# Tuning a nanobody against a Bacillaceae thioesterase

A threonine, set between a glycine and another threonine in a short loop, is the landmark of this site on a Bacillaceae thioesterase. Beside the loop lie strands bearing both polar and hydrophobic side chains. The binder is a 112-residue nanobody. All structures and outcomes here come from computer modelling, so they are plausible but untested.

Target sequence: MEIKVRINETDMLGHINHASYFTYMEEARLDFLRGLGMDVKDENFMIVLASATCDFIQQGYFGQSLEVQTTVKKIGTTSFTLGNDILEKESNELIAQGEVTVVYFDKENQKPTPLPAELKEQLQAHISPHNETKSS

Starting nanobody: EVQLVESGGGLVQAGGSLRLSCVASGIDIGDYILAWYRQPPGNERDWVATIFLKDTIYADSVKGRFTVSRDNAKNTLYLQMNSLEPEDTATYYCWDDYNEIWGQGTLVTVSS

In silico complex, binder last:
């Protein structure tokens, strides 16, 4: 997913604000989940953000185009973890790298629920090749 | 390799309090989504609470009475149960969402 860095996403030194990286990760997460059909399939489900981390590898600047790449790091029973690599699009250099963990909820009953088999299967197809996932 | 061991169950009078412990090995408890479940006699396992990185969510039946916490240095998850009722009688299980691992359970009996 491509993002163009806007001036209000940078600080007085011309660097991307640290908080902006979490916004980029959120946009990428929603785009990824939409691509898996979650938005159109079940009005009774929701996701809850359990954790998010981001490592700032090098400086990002106003006017850059970024590519946010999403992979699946872990798949639990009611949760999954996504990795986001934030690359400068022209150079393909890593700018930031983060992880988010989300929990699948039954919206009506407000409790965690097991990932549907179809969703779990689609998540497995996007597993990062660098690390072995938990799949027991 | 991953193990969860519950303890602290026992017999308690209605209105009393009890603290359960779940000691983990093979994982770093601070990096995992963990939960408490309970199985009342003759019934299915019910969700009690789930602890995330910073936040905890509770089933409606235990809100305001039960509190989950963790001690990362001891690799231990706790369930503080206050204002206990006979309906809280169950075997309590600690659960690891990623590894799909249950503990052996600890029995809590609340007498009237």
């Amino acid at each position: 997913m491509e993002i163009k860095v806007r001036i209000n996403e940078t600080d007085m030194l011309g660097h991307i604000n640290h908080a902006s990286y979490f916004t980029y990760m959120e946009e990428a997460r929603l785009d990824f989940l939409r691509g898996l059909g979650m938005d159109v399939k079940d009005e009774n489900f929701m996701i809850v953000l359990a954790s998010a981390t981001c490592d700032f590898i090098q400086q990002g600047y106003f006017g850059q185009s970024l590519e946010v790449q999403t992979t699946v790091k872990k798949i639990g029973t009611t949760s999954f973890t996504l990795g986001n690599d934030i690359l400068e699009k022209e150079s393909n250099e890593l700018i930031a790298q983060g992880e988010v963990t989300v929990v699948y909820f039954d919206k009506e009953n407000q409790k965690p629920t097991p990932l549907p088999a179809e969703l779990k299967e689609q998540l497995q197809a996007h597993i990062s090749p660098h690390n072995e996932t938990k799949s027991s | 390799e991953v193990q969860l061991v519950e303890s602290g169950g026992g017999l308690v009078q209605a209105g009393g309090s009890l603290r359960l412990s779940c000691v983990a090995s093979g994982i770093d408890i601070g990096d995992y989504i963990l939960a408490w479940y309970r199985q009342p006699p003759g019934n299915e396992r019910d969700w009690v609470a789930t602890i995330f990185l910073k936040d905890t969510i509770y089933a409606d039946s235990v809100k305001g009475r039960f509190t989950v916490s963790r001690d990362n240095a001891k690799n231990t998850l706790y369930l503080q149960m206050n204002s206990l009722e006979p309906e809280d009688t169950a075997t309590y299980y600690c659960w690891d969402d990623y590894n799909e691992i249950w503990g052996q359970g600890t029995l809590v009996t609340v007498s009237s």

Numbering runs sequentially along each chain, without an antibody scheme. Every mutation is in the nanobody, and each variant is built on and compared with the baseline, the best design so far.

## 1. Asp97 to Glu

What does a longer acid do here? Asp97, in CDR3, hydrogen-bonds to the target's Thr77, Thr78 and Ser79, including the backbone of both threonines.

Result: The variant underperforms in silico. The model cannot place it reliably, perhaps because the extra carbon pushes the carboxylate past its partners.

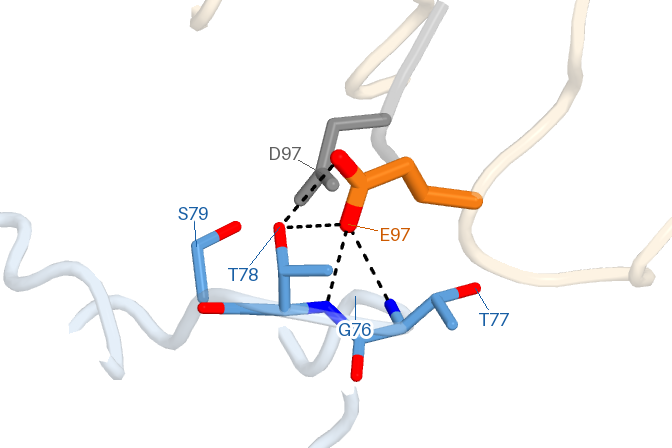
Asp97 to Glu beside target residues Gly76 to Ser79, with the old side chain gray, the new one orange and the target blue. The close-ups each come from a single predicted structure, whose polar contacts are dashed; some don't hold up in repeat predictions, and the text doesn't count them.

## 2. Leu53 to Lys

How does a positive charge fare at CDR2's Leu53, which has no consistent contact with the target?

Result: This is a predicted gain, and Lys53 joins the baseline. It only grazes the target's Ser51, too little to explain the improvement.

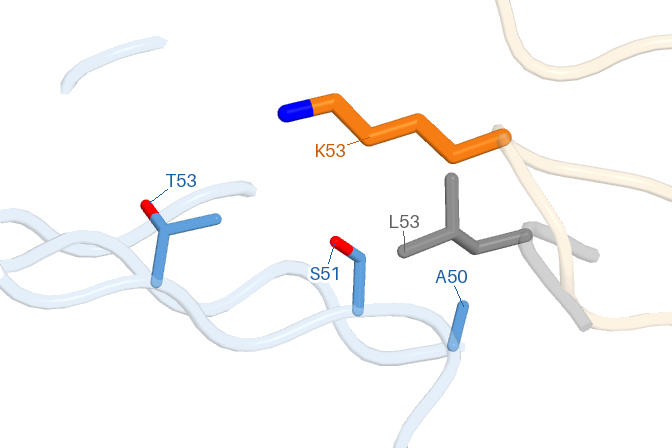
Leu53 to Lys, with the target's Ala50, Ser51 and Thr53.

## 3. Ile33 to Gln

Ile33, in CDR1, rests against the target's Thr101. What happens if it becomes a polar glutamine?

Result: The variant is predicted to bind more weakly. Gln33 hydrogen-bonds to the target's Ser79 but leaves Thr101, and the new bond may not repay the lost packing.

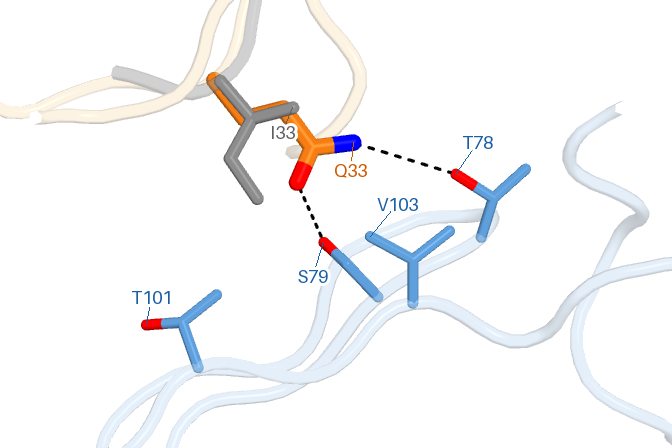
Ile33 to Gln, with the target's Thr78, Ser79, Thr101 and Val103.

## 4. Ile57 to Met

Ile57, in CDR2, lies against the target's Val48 and Phe105. How does unbranched methionine compare?

Result: It outperforms isoleucine in silico and is kept. Met57 touches the target's Val48 and Val103, and its flexible chain probably adapts better to this hydrophobic patch.

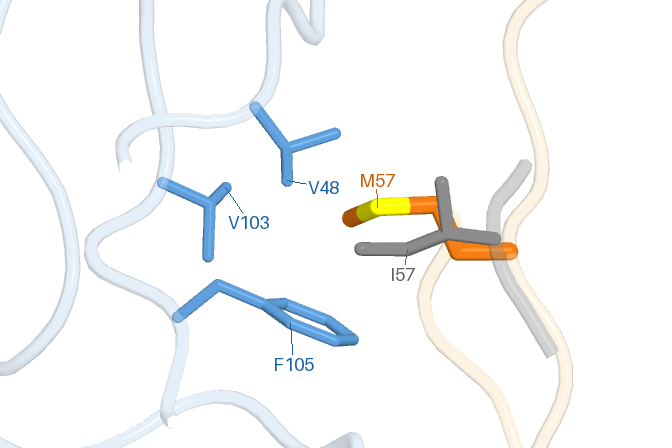
Ile57 to Met, with the target's Val48, Val103 and Phe105.

## 5. Asp31 to Met

CDR1's Asp31 just brushes the target's Lys74. What follows from replacing it with methionine?

Result: The mutation brings a predicted loss. Met31 finds no lasting partner, and removing an acid near a lysine may forfeit some electrostatic attraction.

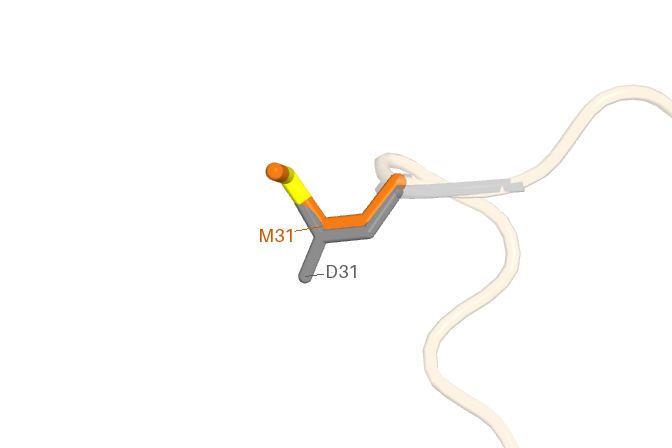
Asp31 to Met, with no target residue near enough to draw.

## 6. Glu100 to Asp

Glu100, in CDR3, sits against the target's Thr77. What does shortening it do?

Result: Tighter binding is predicted, so Asp100 is carried forward. It touches Thr77 only lightly, and the contacts offer no clear reason for the gain.

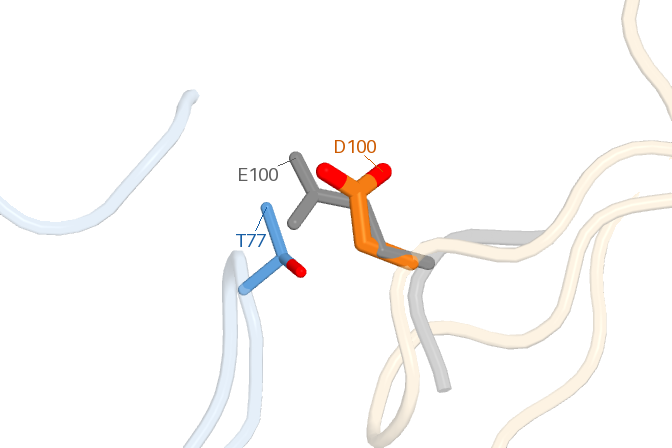
Glu100 to Asp beside the target's Thr77.

## 7. Trp95 to Tyr

Trp95, in CDR3, covers the target's Thr77 and Thr78. How does a smaller ring with a hydroxyl compare?

Result: Tyrosine underperforms in silico. It hydrogen-bonds to Thr77, and the binder's Met57 picks up the target's Phe105, but the packing over both threonines disappears. Broad coverage seems to matter more than the added bond.

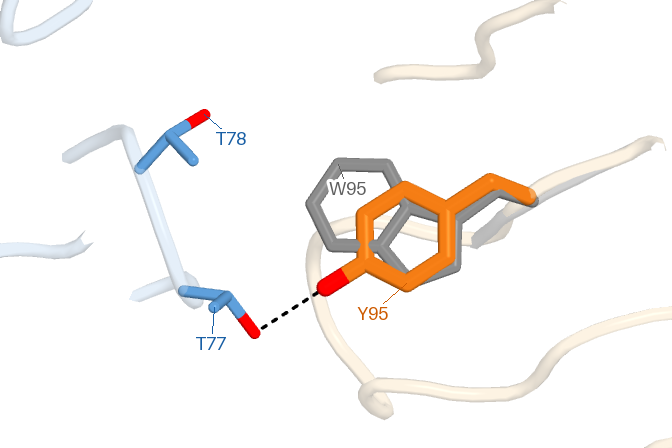
Trp95 to Tyr, with the target's Thr77 and Thr78.

## 8. Tyr32 to Phe

CDR1's Tyr32 makes glancing contact with the target's Lys74. What happens without its hydroxyl?

Result: Predicted binding is essentially unchanged, and Tyr32 stays. Phenylalanine makes the same faint contact, suggesting that the hydroxyl contributes little.

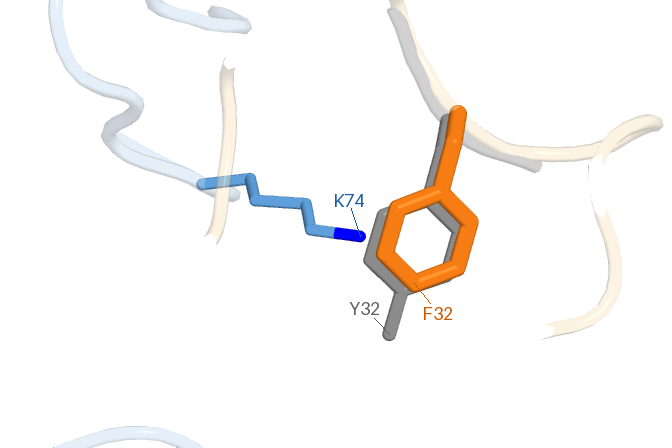
Tyr32 to Phe beside the target's Lys74.

## 9. Asp97 to Asn

Asp97 nestles against the target's Thr77 and Thr78 and hydrogen-bonds to them and to Ser79. What about a neutral side chain of the same size?

Result: The predicted loss is large, and no dependable binding arrangement emerges. Asparagine removes the charge and turns an acceptor oxygen into a donor group. Together with the glutamate variant, this suggests that the loop selects for both charge and reach.

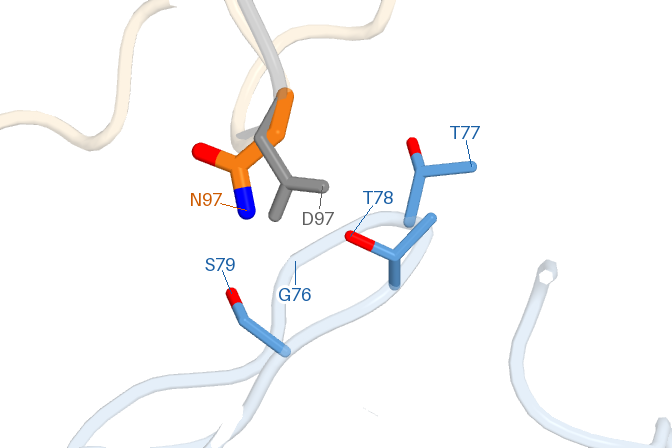
Asp97 to Asn, laid onto the earlier design's pose, with target residues Gly76 to Ser79.

## 10. Asp55 to Glu and Asp97 to Tyr

Asp55, in CDR2, touches the target's Ala50, while Asp97 bonds to its threonine loop. How does enlarging both play out?

Result: The variant is predicted to bind far more weakly, and its position on the target is uncertain. Given the other mutations at 97, the bulky, neutral tyrosine is the likelier cause, though the two effects cannot be separated.

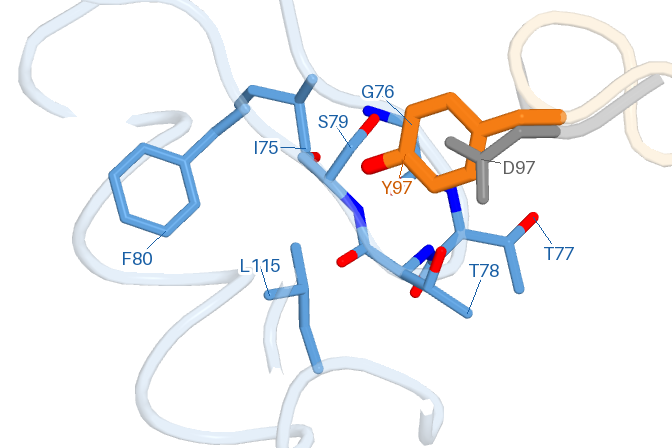
Asp97 to Tyr, laid onto the earlier design's pose, with target residues Ile75 to Phe80 and Leu115.

## 11. Trp95 to Leu

What happens when Trp95, lying across the target's Thr77 and Thr78, becomes an aliphatic leucine?

Result: The variant underperforms by a wide margin in silico. Leu95 reaches only Thr77, and contacts shift elsewhere. The binder's Trp47, Phe52 and Asp55 lose the target's Phe105, Thr101 and Ala50, respectively. Meanwhile its Asp46 gains a salt bridge to the target's Lys111, and its Met57 meets the target's Phe105 and Pro112. The large tryptophan ring may help set how the whole nanobody sits.

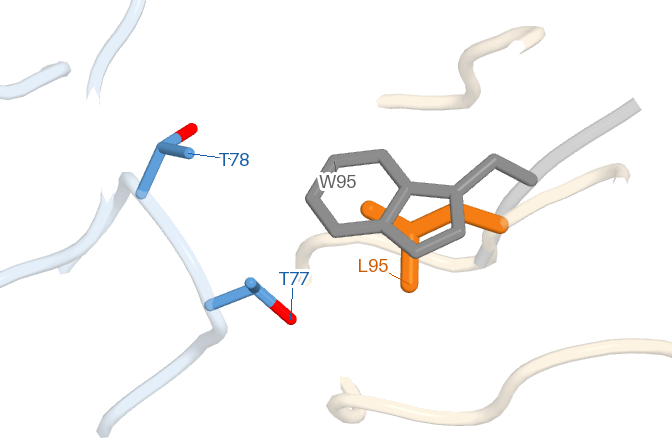
Trp95 to Leu, with the target's Thr77 and Thr78.

## 12. Ile33 to Leu and Asp55 to Thr

Ile33 now skims the target's Ser79 and Thr101, and Asp55 leans on its Ala50. What do leucine and threonine do in their places?

Result: The pair gives a predicted gain, and both enter the baseline. Leu33 lightly touches the target's Ser79 and Val103. Thr55 still rests on Ala50 and adds a hydrogen bond to its backbone, while the binder's Met57 gains the target's Ala50 and Phe105. The new bond is a plausible contributor, but neither mutation is tested alone.

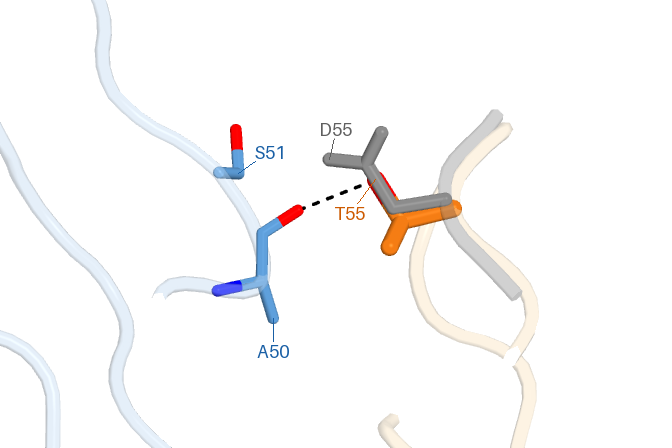
Asp55 to Thr, with the target's Ala50 and Ser51.

## 13. Thr55 to Ser

Thr55 touches the target's Ala50 and bonds to its backbone. How much does its methyl group matter?

Result: The two designs perform about equally in silico, so Thr55 remains. Serine preserves both interactions, which points to the shared hydroxyl as the useful part.

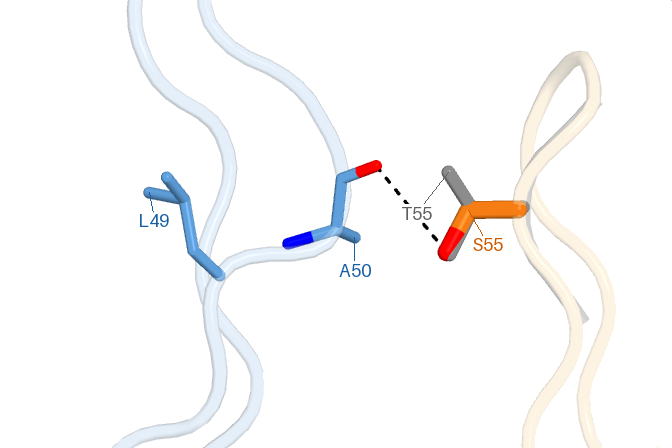
Thr55 to Ser, with the target's Leu49 and Ala50.

## 14. Gly26 to Ser

Gly26, in CDR1, has no regular partner on the target. What does a small polar side chain do there?

Result: There is no appreciable predicted gain or loss, and Gly26 stays. Ser26 also remains out of contact.

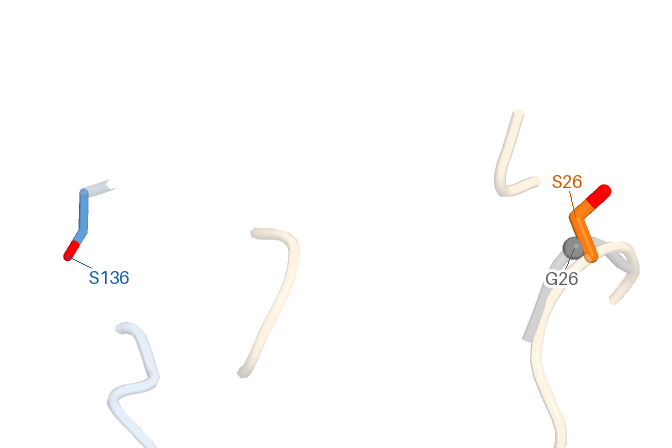
Gly26 to Ser, with the target's Ser136.

## 15. Gly26 to Leu

How does a larger, hydrophobic leucine behave in place of the same unengaged glycine?

Result: Predicted binding holds level, as does the baseline. Leu26 forms no stable contact either, so the position probably lies outside the interface.

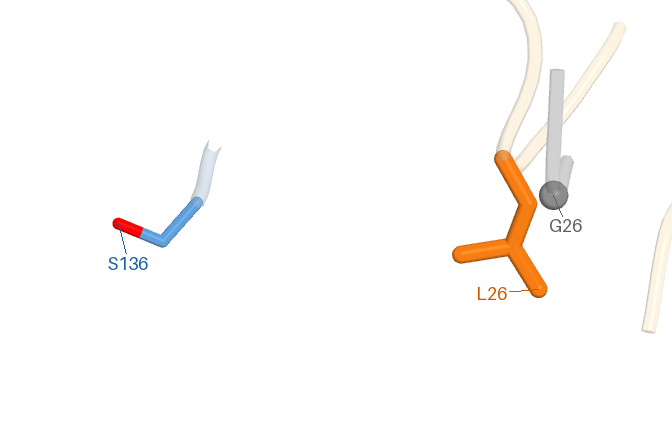
Gly26 to Leu, with the target's Ser136.

## 16. Ile27 to Leu

Neighbouring Ile27 has no persistent target contact. What comes of moving its branch point?

Result: The variant roughly matches the baseline in silico and is not adopted. Leu27 is just as detached, likely leaving the interface undisturbed.

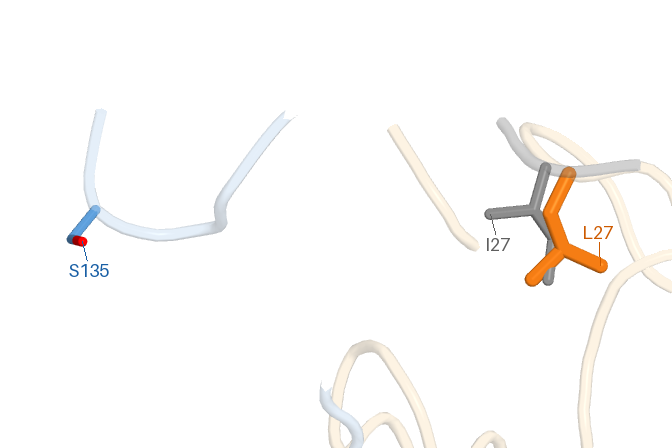
Ile27 to Leu, with the target's Ser135.

## 17. Gly26 to His and Thr55 to Ile

Gly26 stands clear of the target, whereas Thr55 touches and hydrogen-bonds to its Ala50. How do histidine and isoleucine fare together?

Result: Weaker binding is predicted. His26 engages nothing consistently. Ile55 touches Ala50 without the hydrogen bond, and the binder's Met57 loses the target's Val48, Ala50 and Phe105. Since position 26 tolerates other mutations, the missing hydroxyl is the likelier cause, although histidine is not tested separately.

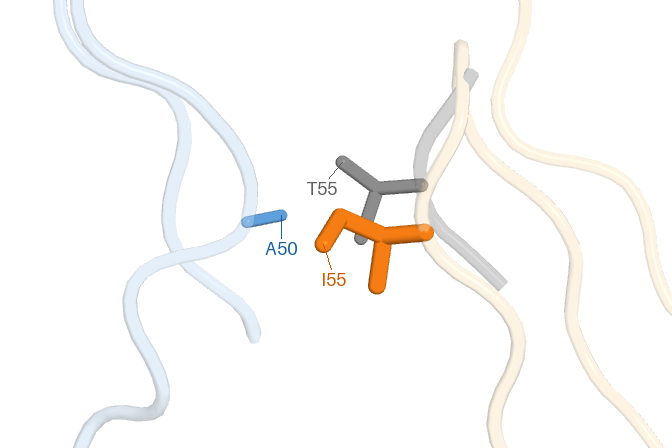
Thr55 to Ile beside the target's Ala50.

## 18. Phe52 to Ile and Lys53 to Ser

In CDR2, Phe52 spans the target's Ala50, Ser51 and Thr101, and Lys53 brushes its Ser51. What happens when both shrink?

Result: This variant underperforms in silico and is set aside. Ile52 retains only Thr101, Ser53 has no lasting contact, and the binder's Met57 loses the target's Ala50. Reduced coverage of the strands may explain the loss, but either mutation could be responsible.

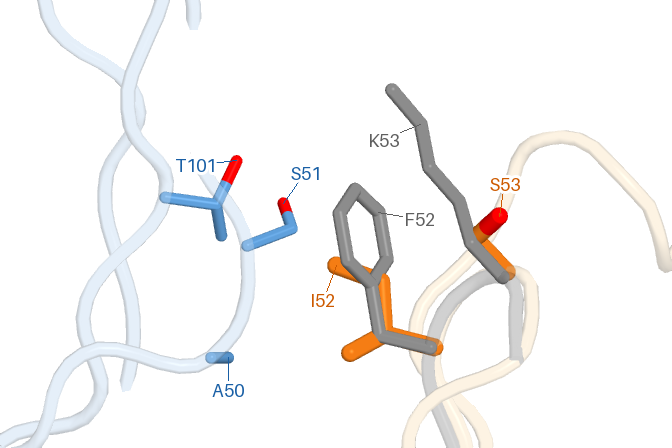
Phe52 to Ile and Lys53 to Ser, with the target's Ala50, Ser51 and Thr101.

## The best design

The best design carries Leu33, Lys53, Thr55, Met57 and Asp100. It is predicted to bind far more tightly than the starting nanobody, with a confidently modelled interface.

Final nanobody: EVQLVESGGGLVQAGGSLRLSCVASGIDIGDYLLAWYRQPPGNERDWVATIFKKTTMYADSVKGRFTVSRDNAKNTLYLQMNSLEPEDTATYYCWDDYNDIWGQGTLVTVSS

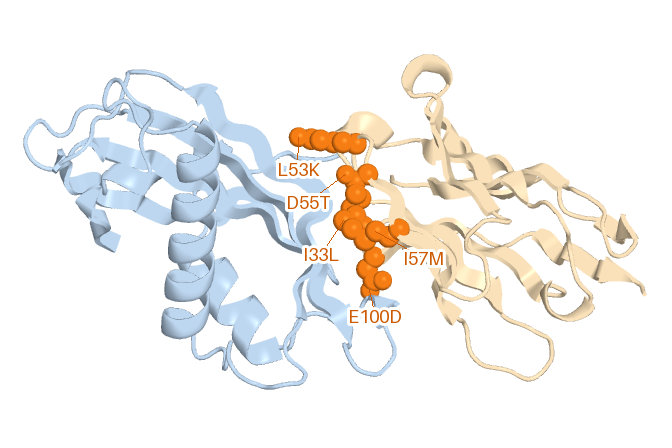
The whole final complex, with the target pale blue, the binder pale orange and side chains that differ from the start as orange spheres.

## What this target wants

At the target's Thr77, Thr78 and Ser79, the predictions favor a short acid, the binder's Asp97, with the broad ring of Trp95 alongside. The binder's Tyr98, never varied, lies against the target's Lys74 and Ile75.

On the strands, they favor a flexible hydrophobic chain, the binder's Met57, over the target's Val48, Ala50, Val103 and Phe105. A small hydroxyl-bearing residue at 55, threonine or serine, suits the backbone of the target's Ala50. The binder's Phe52 covers the target's Ala50, Ser51 and Thr101, and its unvaried framework Trp47 meets the target's Phe105, Lys111 and Pro112. Lys53 and Asp100 are also preferred in the binder, for unclear reasons.

The predictions argue against lengthening or neutralizing Asp97, shrinking Trp95, or placing glutamine at 33 or methionine at 31. Less certainly, they discourage removing the hydroxyl at 55 or shrinking 52 and 53 together. A new hydrogen bond or salt bridge does not make up for lost packing in these variants.